A minibinder against a DUF1795 domain-containing protein

The starting design is a 90-residue minibinder that lays its first two helices, and the loop between them, across the exposed strands and neighboring helices of its target, a DUF1795 domain-containing protein from Ilumatobacter fluminis. The structures here come from models, and every effect on binding is a prediction made by rating those modelled interfaces, not a measurement.

Target sequence: MVDKQTVRIPSGDVPAVPTFDVDVADGWVAVTAPGAVARLSDERHPTRSITVTSLRVDDETGLRDVAVRSFARQRQAHPSAEIRAQRTGRFGDRLVYLREVAIGGTTPVAQLQAMFLIESGPARDAFSFVGTAPVGELDEFGPVFVDVVASFREADPA

Starting binder sequence: FLRFFRYFIFSSSFYSKDMSEKDLREYLSMAGLDIDDMSVEELFALAAWLTYQIKKNKDNEELLKKIYKVLSEVIKRLKNKNYSFSFKLR

Backbone model:
């Protein structure tokens, strides 16, 4: 009965999701979205969006595990999903896995995906940027997506 | 093959920078996924870079096993495309 204690979350032992900044072009806005850290939307091309999610993972989970598991989950939801291209790049000192996924069906959809790991004290968080655009707009949208991902940097909590 | 990757992934700057052991291990785990999308030119560049990493990490047996594993897969891909890589692991 006696000897209860208060645990504050977040804390040094259980930190919050990292605060971060990204750069977006004029006409893009950040909004809240269910199940996401943020959604970035282009007001001038409302069919183009970037959804940012994060997932806390254990210290044995590597970037390959994140990449493979995320596509496996996507295939379960959308059996027609196919990887069209993939590559690991370096943006500054950060390793980033980049992938294009095509989702077939009556209205084909293309996604650009970027994944990387952030460590904050005892926590490891997998970040995922998923850009969605009409298939015919990928040549224009691709550089925009990569520029947003490349601009990612951690910031001090407000 | 996506064009937007060409501007950001084909830069030689990736291979010119030193990489921490932690990041090298992370990259080696990813390299198998990358190799399927690489051109012959990129495969040669990766093979040369892995040879450099072998020399740099010669005292780290577990890391060397991972590097050799990836290098063997690169050489296999080159051979399947009718190219050979003559590596001099001295």

Binder helix 1 sets phenylalanines against a largely nonpolar target surface that includes Phe91, Leu98, Leu112 and Val146. The loop passes over target Arg90, and helix 2 runs from target Glu119 past Leu63 to Arg87 and Thr88. Each step makes substitutions in the binder and is compared with the reference, the best design so far, which at first is the starting design.

Step 1 combines F1I, F5Q and M19F. Binder Phe1 has no steady contact, Phe5 in helix 1 rests on target Ala85, Leu98 and Arg99, and Met19 in the loop lies against target Arg90. The modelled interface deteriorates. Phe19 still reaches target Arg90, but Ile1 and Gln5 hold nothing, and binder Phe4 and Phe8 lose packing. A polar amide probably replaces the ring at position 5 poorly, though that substitution is not isolated.

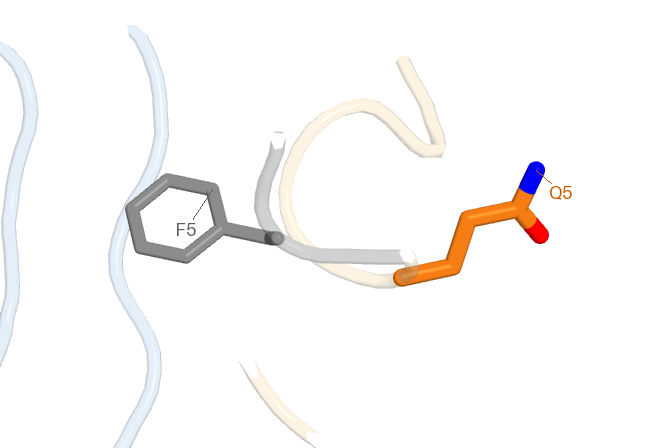
F5Q with the old binder laid onto the new pose, the old side chain gray and the new one orange; target residues, blue in these close-ups, are too distant to be drawn here. Here and below, any dashes link polar atoms that lie close in one sampled model; the text follows the consensus of the predictions, so the two can differ.

Step 2 tries L2F, F8I and K22N. In helix 1, Leu2 grazes target Ala85 and Glu100, while Phe8 packs against target Phe91 and Val146. Lys22 in helix 2 forms a salt bridge with target Glu119, close to the like-charged Arg124. Computed binding goes down. Phe2 and Asn22 find no steady partner, and Ile8 touches target Leu98 instead. Losing the ring, the charge pair or both could account for this.

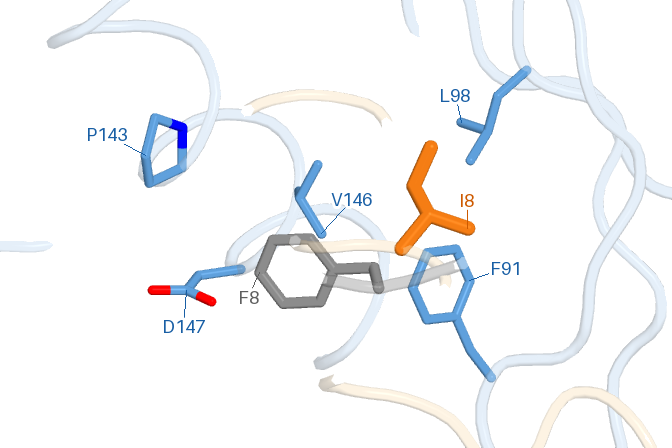
F8I, with target Phe91, Leu98 and Val146.

Step 3 makes R3L, F4A and I9L, all in helix 1. Arg3 pairs with target Asp139, Phe4 covers target Leu112 and Gly142, and Ile9 brushes target Arg87. The predicted effect is about neutral, and the reference stays. Leu3 and Ala4 make no steady contact, while Leu9 behaves like the isoleucine. Binder Phe1 now packs against target Glu100 and Leu112, which may compensate.

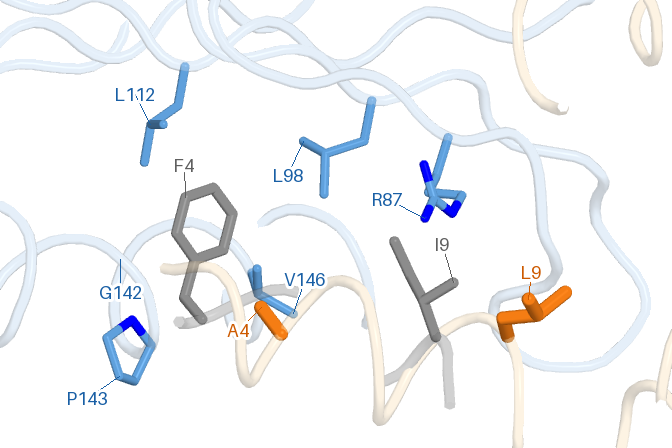
F4A and I9L, with target Arg87, Leu112 and Gly142.

Step 4 brings L2M, F14Y and E26Q. Leu2 is marginal, and Phe14 in the loop lies over target Gly89, Arg90 and Leu95. Glu26 in helix 2 contacts target Gly62, Leu63 and Leu95 and hydrogen-bonds to the Leu63 backbone. The predicted effect is negative. The pose shifts, Tyr14 moves to target Phe91 and Ala150, Met2 and Gln26 are unengaged, and the Lys22 salt bridge breaks. Either the added hydroxyl or the lost charge might unsettle the binder.

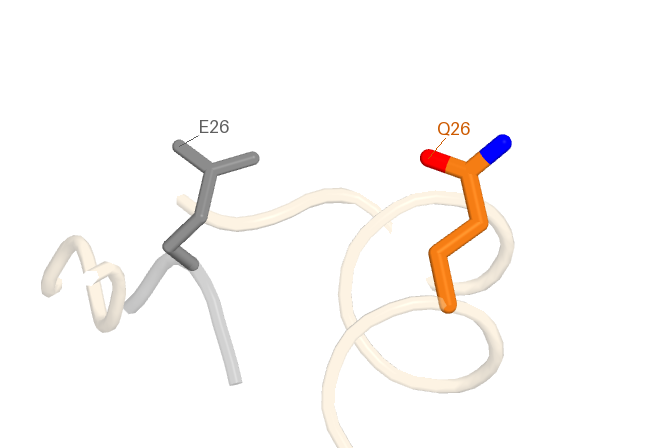
E26Q with the old binder laid onto the new pose, and no target residue near enough to draw.

Step 5 alters helix 2 with K22H, E26R and L33K. Lys22 and Glu26 hold the contacts just described, and Leu33 leans on target Arg64. Computed binding falls sharply, and the model cannot place the binder reliably. With no new contacts to read, one guess is that positive charges at 26 and 33 are repelled by target Arg124 and Arg64.

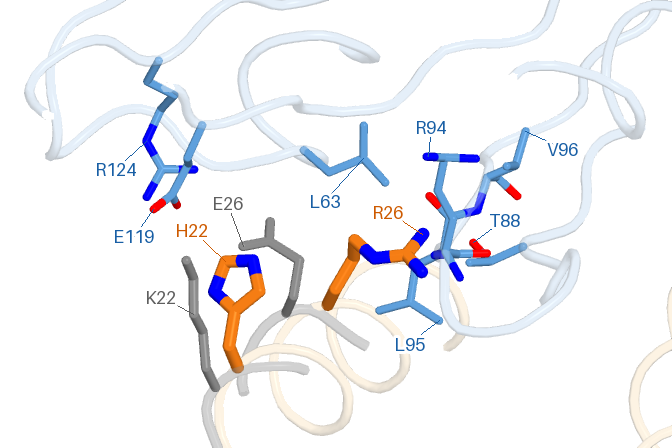
E26R and K22H laid onto the earlier design's pose, with target Leu63, Glu119 and Arg124.

Step 6 consists of F8A, M19H and D23E. Phe8 sits against target Phe91 and Val146, Met19 against target Arg90, and Asp23 in helix 2 against target Leu95. The modelled interface deteriorates severely, leaving no trustworthy pose. Shrinking a ring to a methyl group removes much nonpolar surface, making F8A a plausible cause, though the other two may contribute.

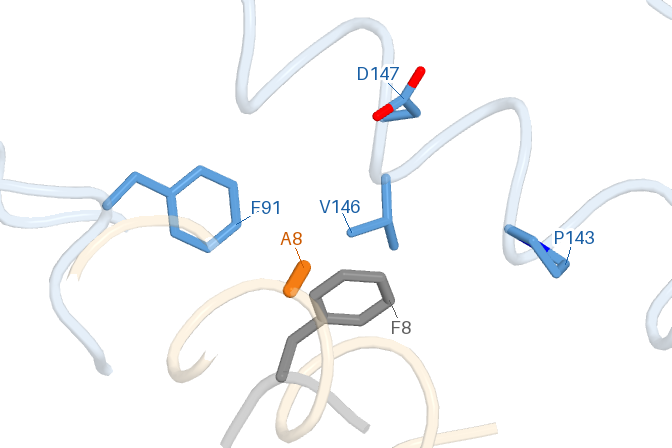
F8A, with target Phe91, Pro143 and Val146.

Step 7 tests K22N alone, replacing the lysine that pairs with target Glu119. Computed binding goes down. Asn22 touches nothing steadily, the pose shifts, and binder Phe4 and Phe5 lose packing. Asparagine is short and neutral, so the salt bridge it cannot make probably helps position the whole binder.

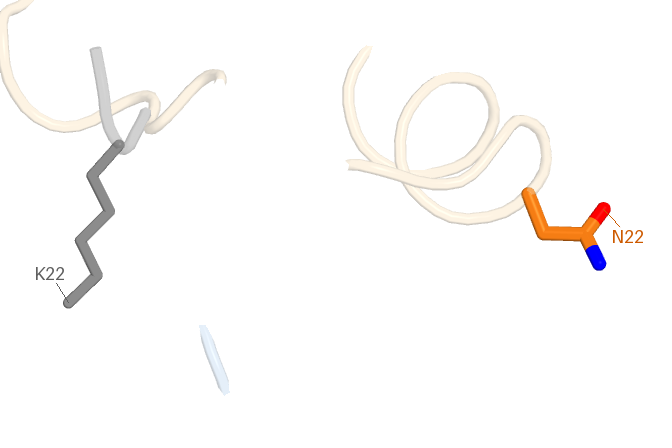
K22N with the old binder laid onto the new pose, and no target residue within drawing range.

Step 8 introduces F1S, F10D and K22R. Phe1 at the N-terminus is unengaged, Phe10 in helix 1 only skims target Arg87, and Lys22 bridges to target Glu119. The modelled interface improves, and this design becomes the reference. Ser1 hydrogen-bonds to target Asp139 and, through its backbone, to Glu100. Arg22 keeps the salt bridge, and Asp10 makes no steady contact. The new polar anchor may help, but the credit cannot be divided.

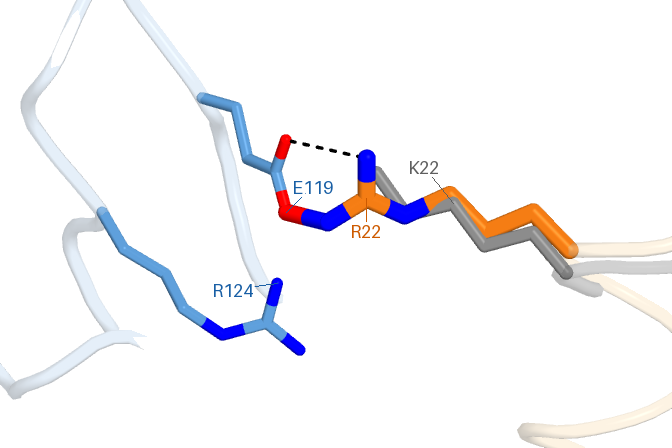
K22R, with target Glu119 and Arg124.

Step 9 applies Y7K, E26F and M38R. In this reference, Tyr7 in helix 1 packs against target Pro143, Val146 and Asp147 and hydrogen-bonds to the last. Glu26 adds a salt bridge with target Arg124 to its earlier contacts, and Met38, after helix 2, touches target Arg87. The predicted effect is strongly negative. Lys7 loses hold, Phe26 keeps only packing on target Leu63 and Leu95, and Arg38 sits near the like-charged target Arg87. All three changes plausibly cost something.

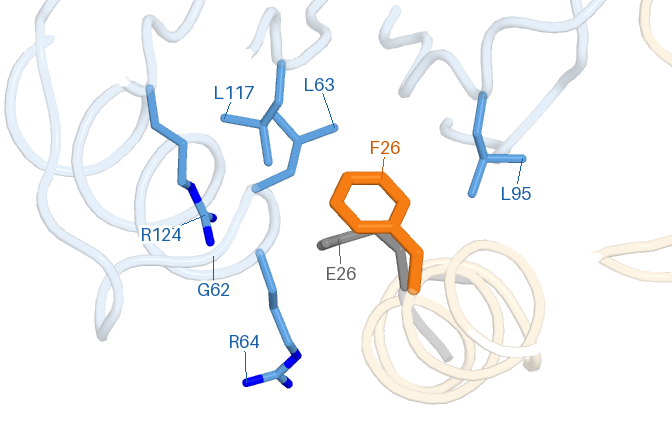
E26F, with target Leu63, Leu95 and Arg124.

Step 10 joins S13D, M30L and D37T. Ser13 in the loop shares a backbone-to-backbone hydrogen bond with target Arg90. In helix 2, Met30 packs against target Leu63, Arg64 and Tyr97, and Asp37 bonds to the target's Gln86 backbone and, by its own backbone, to Arg87. Computed binding goes up, and all three substitutions enter the reference. Asp13 and Leu30 preserve the old contacts. So does Thr37, which adds packing on target Ala85 and a side-chain hydrogen bond to Arg87. Its methyl and hydroxyl seem to suit this mixed surface, although it is not tested alone.

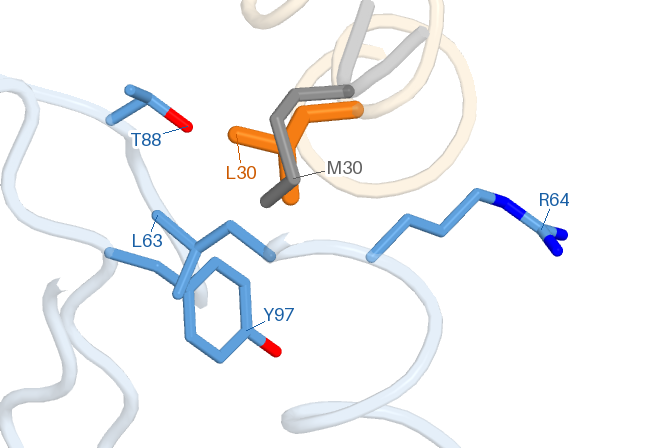
M30L, with target Leu63, Arg64, Thr88 and Tyr97.

Step 11 makes F4I, F14L and D18L. Phe4 now covers target Leu98, Leu112, Gly142 and Val146. In the loop, Phe14 lies on target Gly89, Arg90 and Leu95, and the Asp18 backbone bonds to target Arg90. Computed binding drops steeply, and no reliable pose emerges. Since alanine at position 4 was tolerated in step 3, the loop substitutions are the likelier cause.

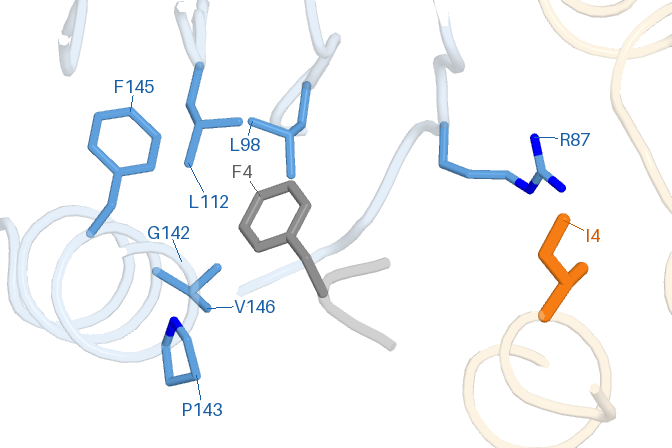
F4I laid onto the earlier design's pose, with target Leu98, Leu112, Gly142 and Val146.

Step 12 is D34V, in helix 2. Asp34 contacts target Arg87 and Thr88, hydrogen-bonding to the threonine's side chain and backbone. The modelled interface is essentially unchanged in quality, so the reference stands. Val34 packs against target Gln86, Arg87 and Tyr97, apparently an even trade for the hydrogen bonds.

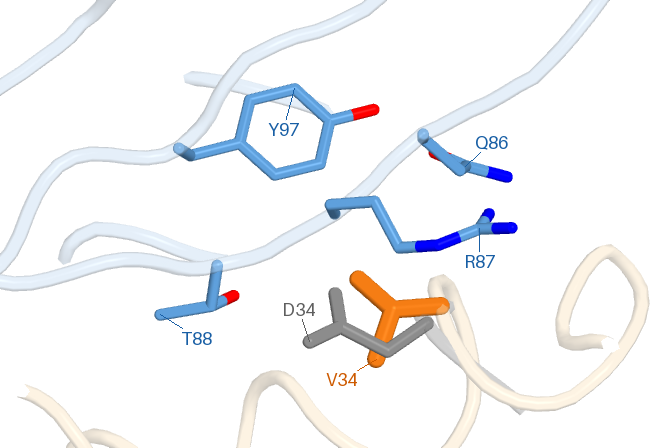
D34V, with target Gln86, Arg87, Thr88 and Tyr97.

Step 13 is Y27F, which takes the hydroxyl from a helix 2 ring resting on target Thr88. The predicted effect is negative and large. Phe27 still touches that threonine, while binder Leu30 gains packing on it and Asp34 loses it. These small changes do not explain the result.

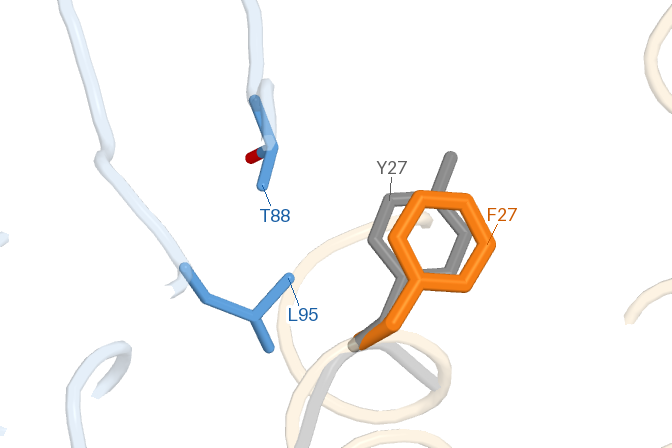
Y27F, with target Thr88 and Leu95.

Step 14 makes L30I, where leucine sits against target Leu63, Arg64 and Tyr97. Computed binding stays about level, and the reference keeps leucine. Ile30 retains those partners and adds target Thr88, suggesting that the site accepts either branching pattern.

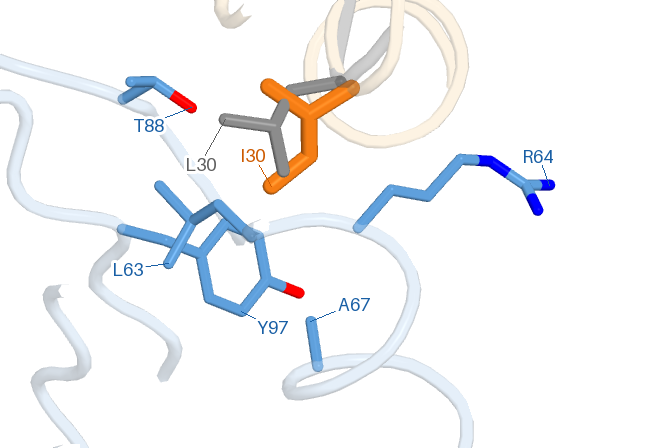
L30I, with target Leu63, Arg64, Thr88 and Tyr97.

Step 15 is F4V, replacing the ring that spans target Leu98, Leu112, Gly142 and Val146. The modelled interface improves, and the variant becomes the reference. Val4 keeps only target Leu112 and Gly142, while binder Arg3 gains packing on target Asp139 and Leu30 on target Thr88. A compact side chain may let the binder settle better against the target helix, though size alone cannot explain every variant here.

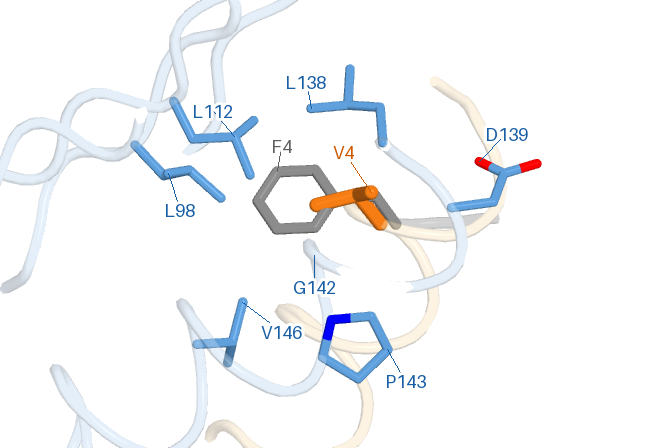
F4V, with target Leu98, Leu112, Asp139 and Gly142.

Step 16 changes helix 1 with F5Y, Y7M and F8L. Phe5 spans target Ala85 to Arg87 and Leu98 to Glu100, and Tyr7 holds target Pro143, Val146 and Asp147. Phe8 reaches target Arg87 to Gly89, Phe91, Val96, Leu98 and Val146. Computed binding goes down heavily. Tyr5 merely grazes target Leu98, Met7 is unengaged, Leu8 keeps only target Val146, and binder Ser1 loses its hydrogen bonds. The original rings seem to fit closely as a group.

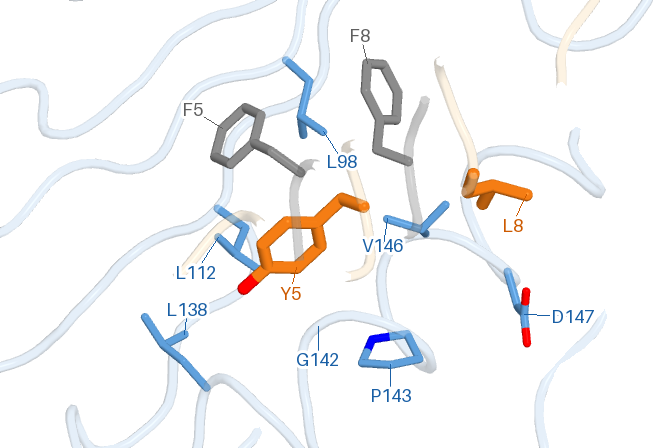
F8L and F5Y, with target Leu98, Leu112 and Val146.

Step 17 combines D18L, M19T and E42A. Asp18 and Met19 both contact target Arg90, and Glu42 in helix 3 forms a salt bridge with target Arg87. The modelled interface deteriorates badly, with no dependable pose. Removing two acids near target arginines may be responsible. D18L also appeared in step 11, but is never isolated.

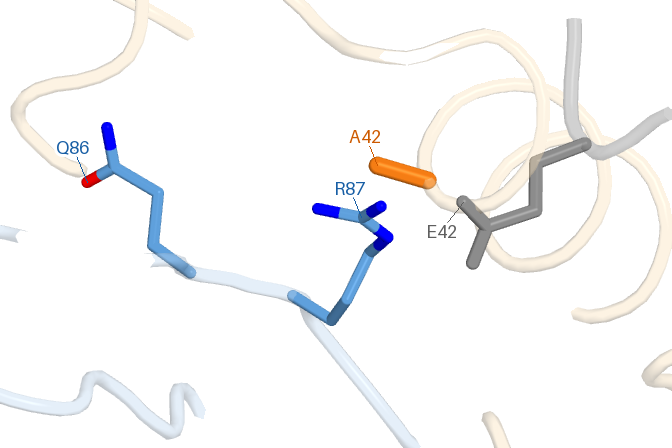
E42A laid onto the earlier design's pose, with target Gln86 and Arg87.

The best design is the reference from step 15, carrying F1S, F4V, F10D, S13D, K22R, M30L and D37T. Its predicted binding is far better than that of the start, and its interface is modelled with confidence.

Final binder sequence: SLRVFRYFIDSSDFYSKDMSERDLREYLSLAGLDIDTMSVEELFALAAWLTYQIKKNKDNEELLKKIYKVLSEVIKRLKNKNYSFSFKLR

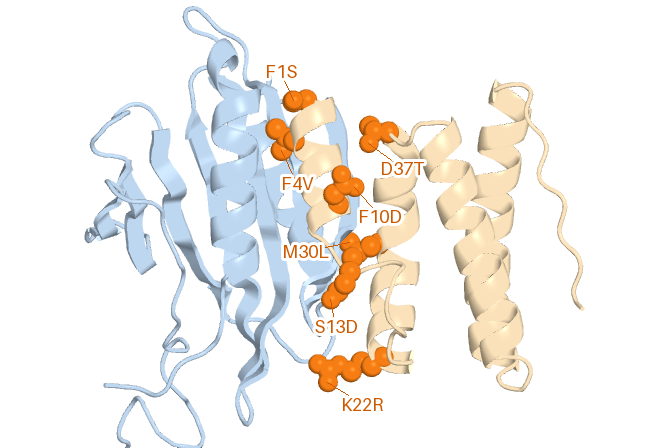
The final complex, with the target pale blue, the binder pale orange and the side chains that differ from the start as orange spheres.

Against this target, the predictions favor an aromatic face on binder helix 1: Phe5 and Phe8 on the strands around target Leu98, and Tyr7 by target Asp147. Beside them, position 4 does better with valine than phenylalanine. In helix 2 they favor a long positive side chain at 22 for target Glu119, glutamate at 26 near target Leu63 and Arg124, tyrosine at 27, and leucine or isoleucine at 30, while 34 accepts aspartate or valine. Ser1 and Thr37 add hydrogen bonds, though each arrived with other substitutions.

The predictions disfavor asparagine at 22 and phenylalanine at 27, both tested alone. Less certainly, they argue against replacing the rings at 5, 7 and 8, disturbing binder Phe14, Asp18 and Met19 around target Arg90, and removing acids or adding positive charge near target Arg64, Arg87 and Arg124.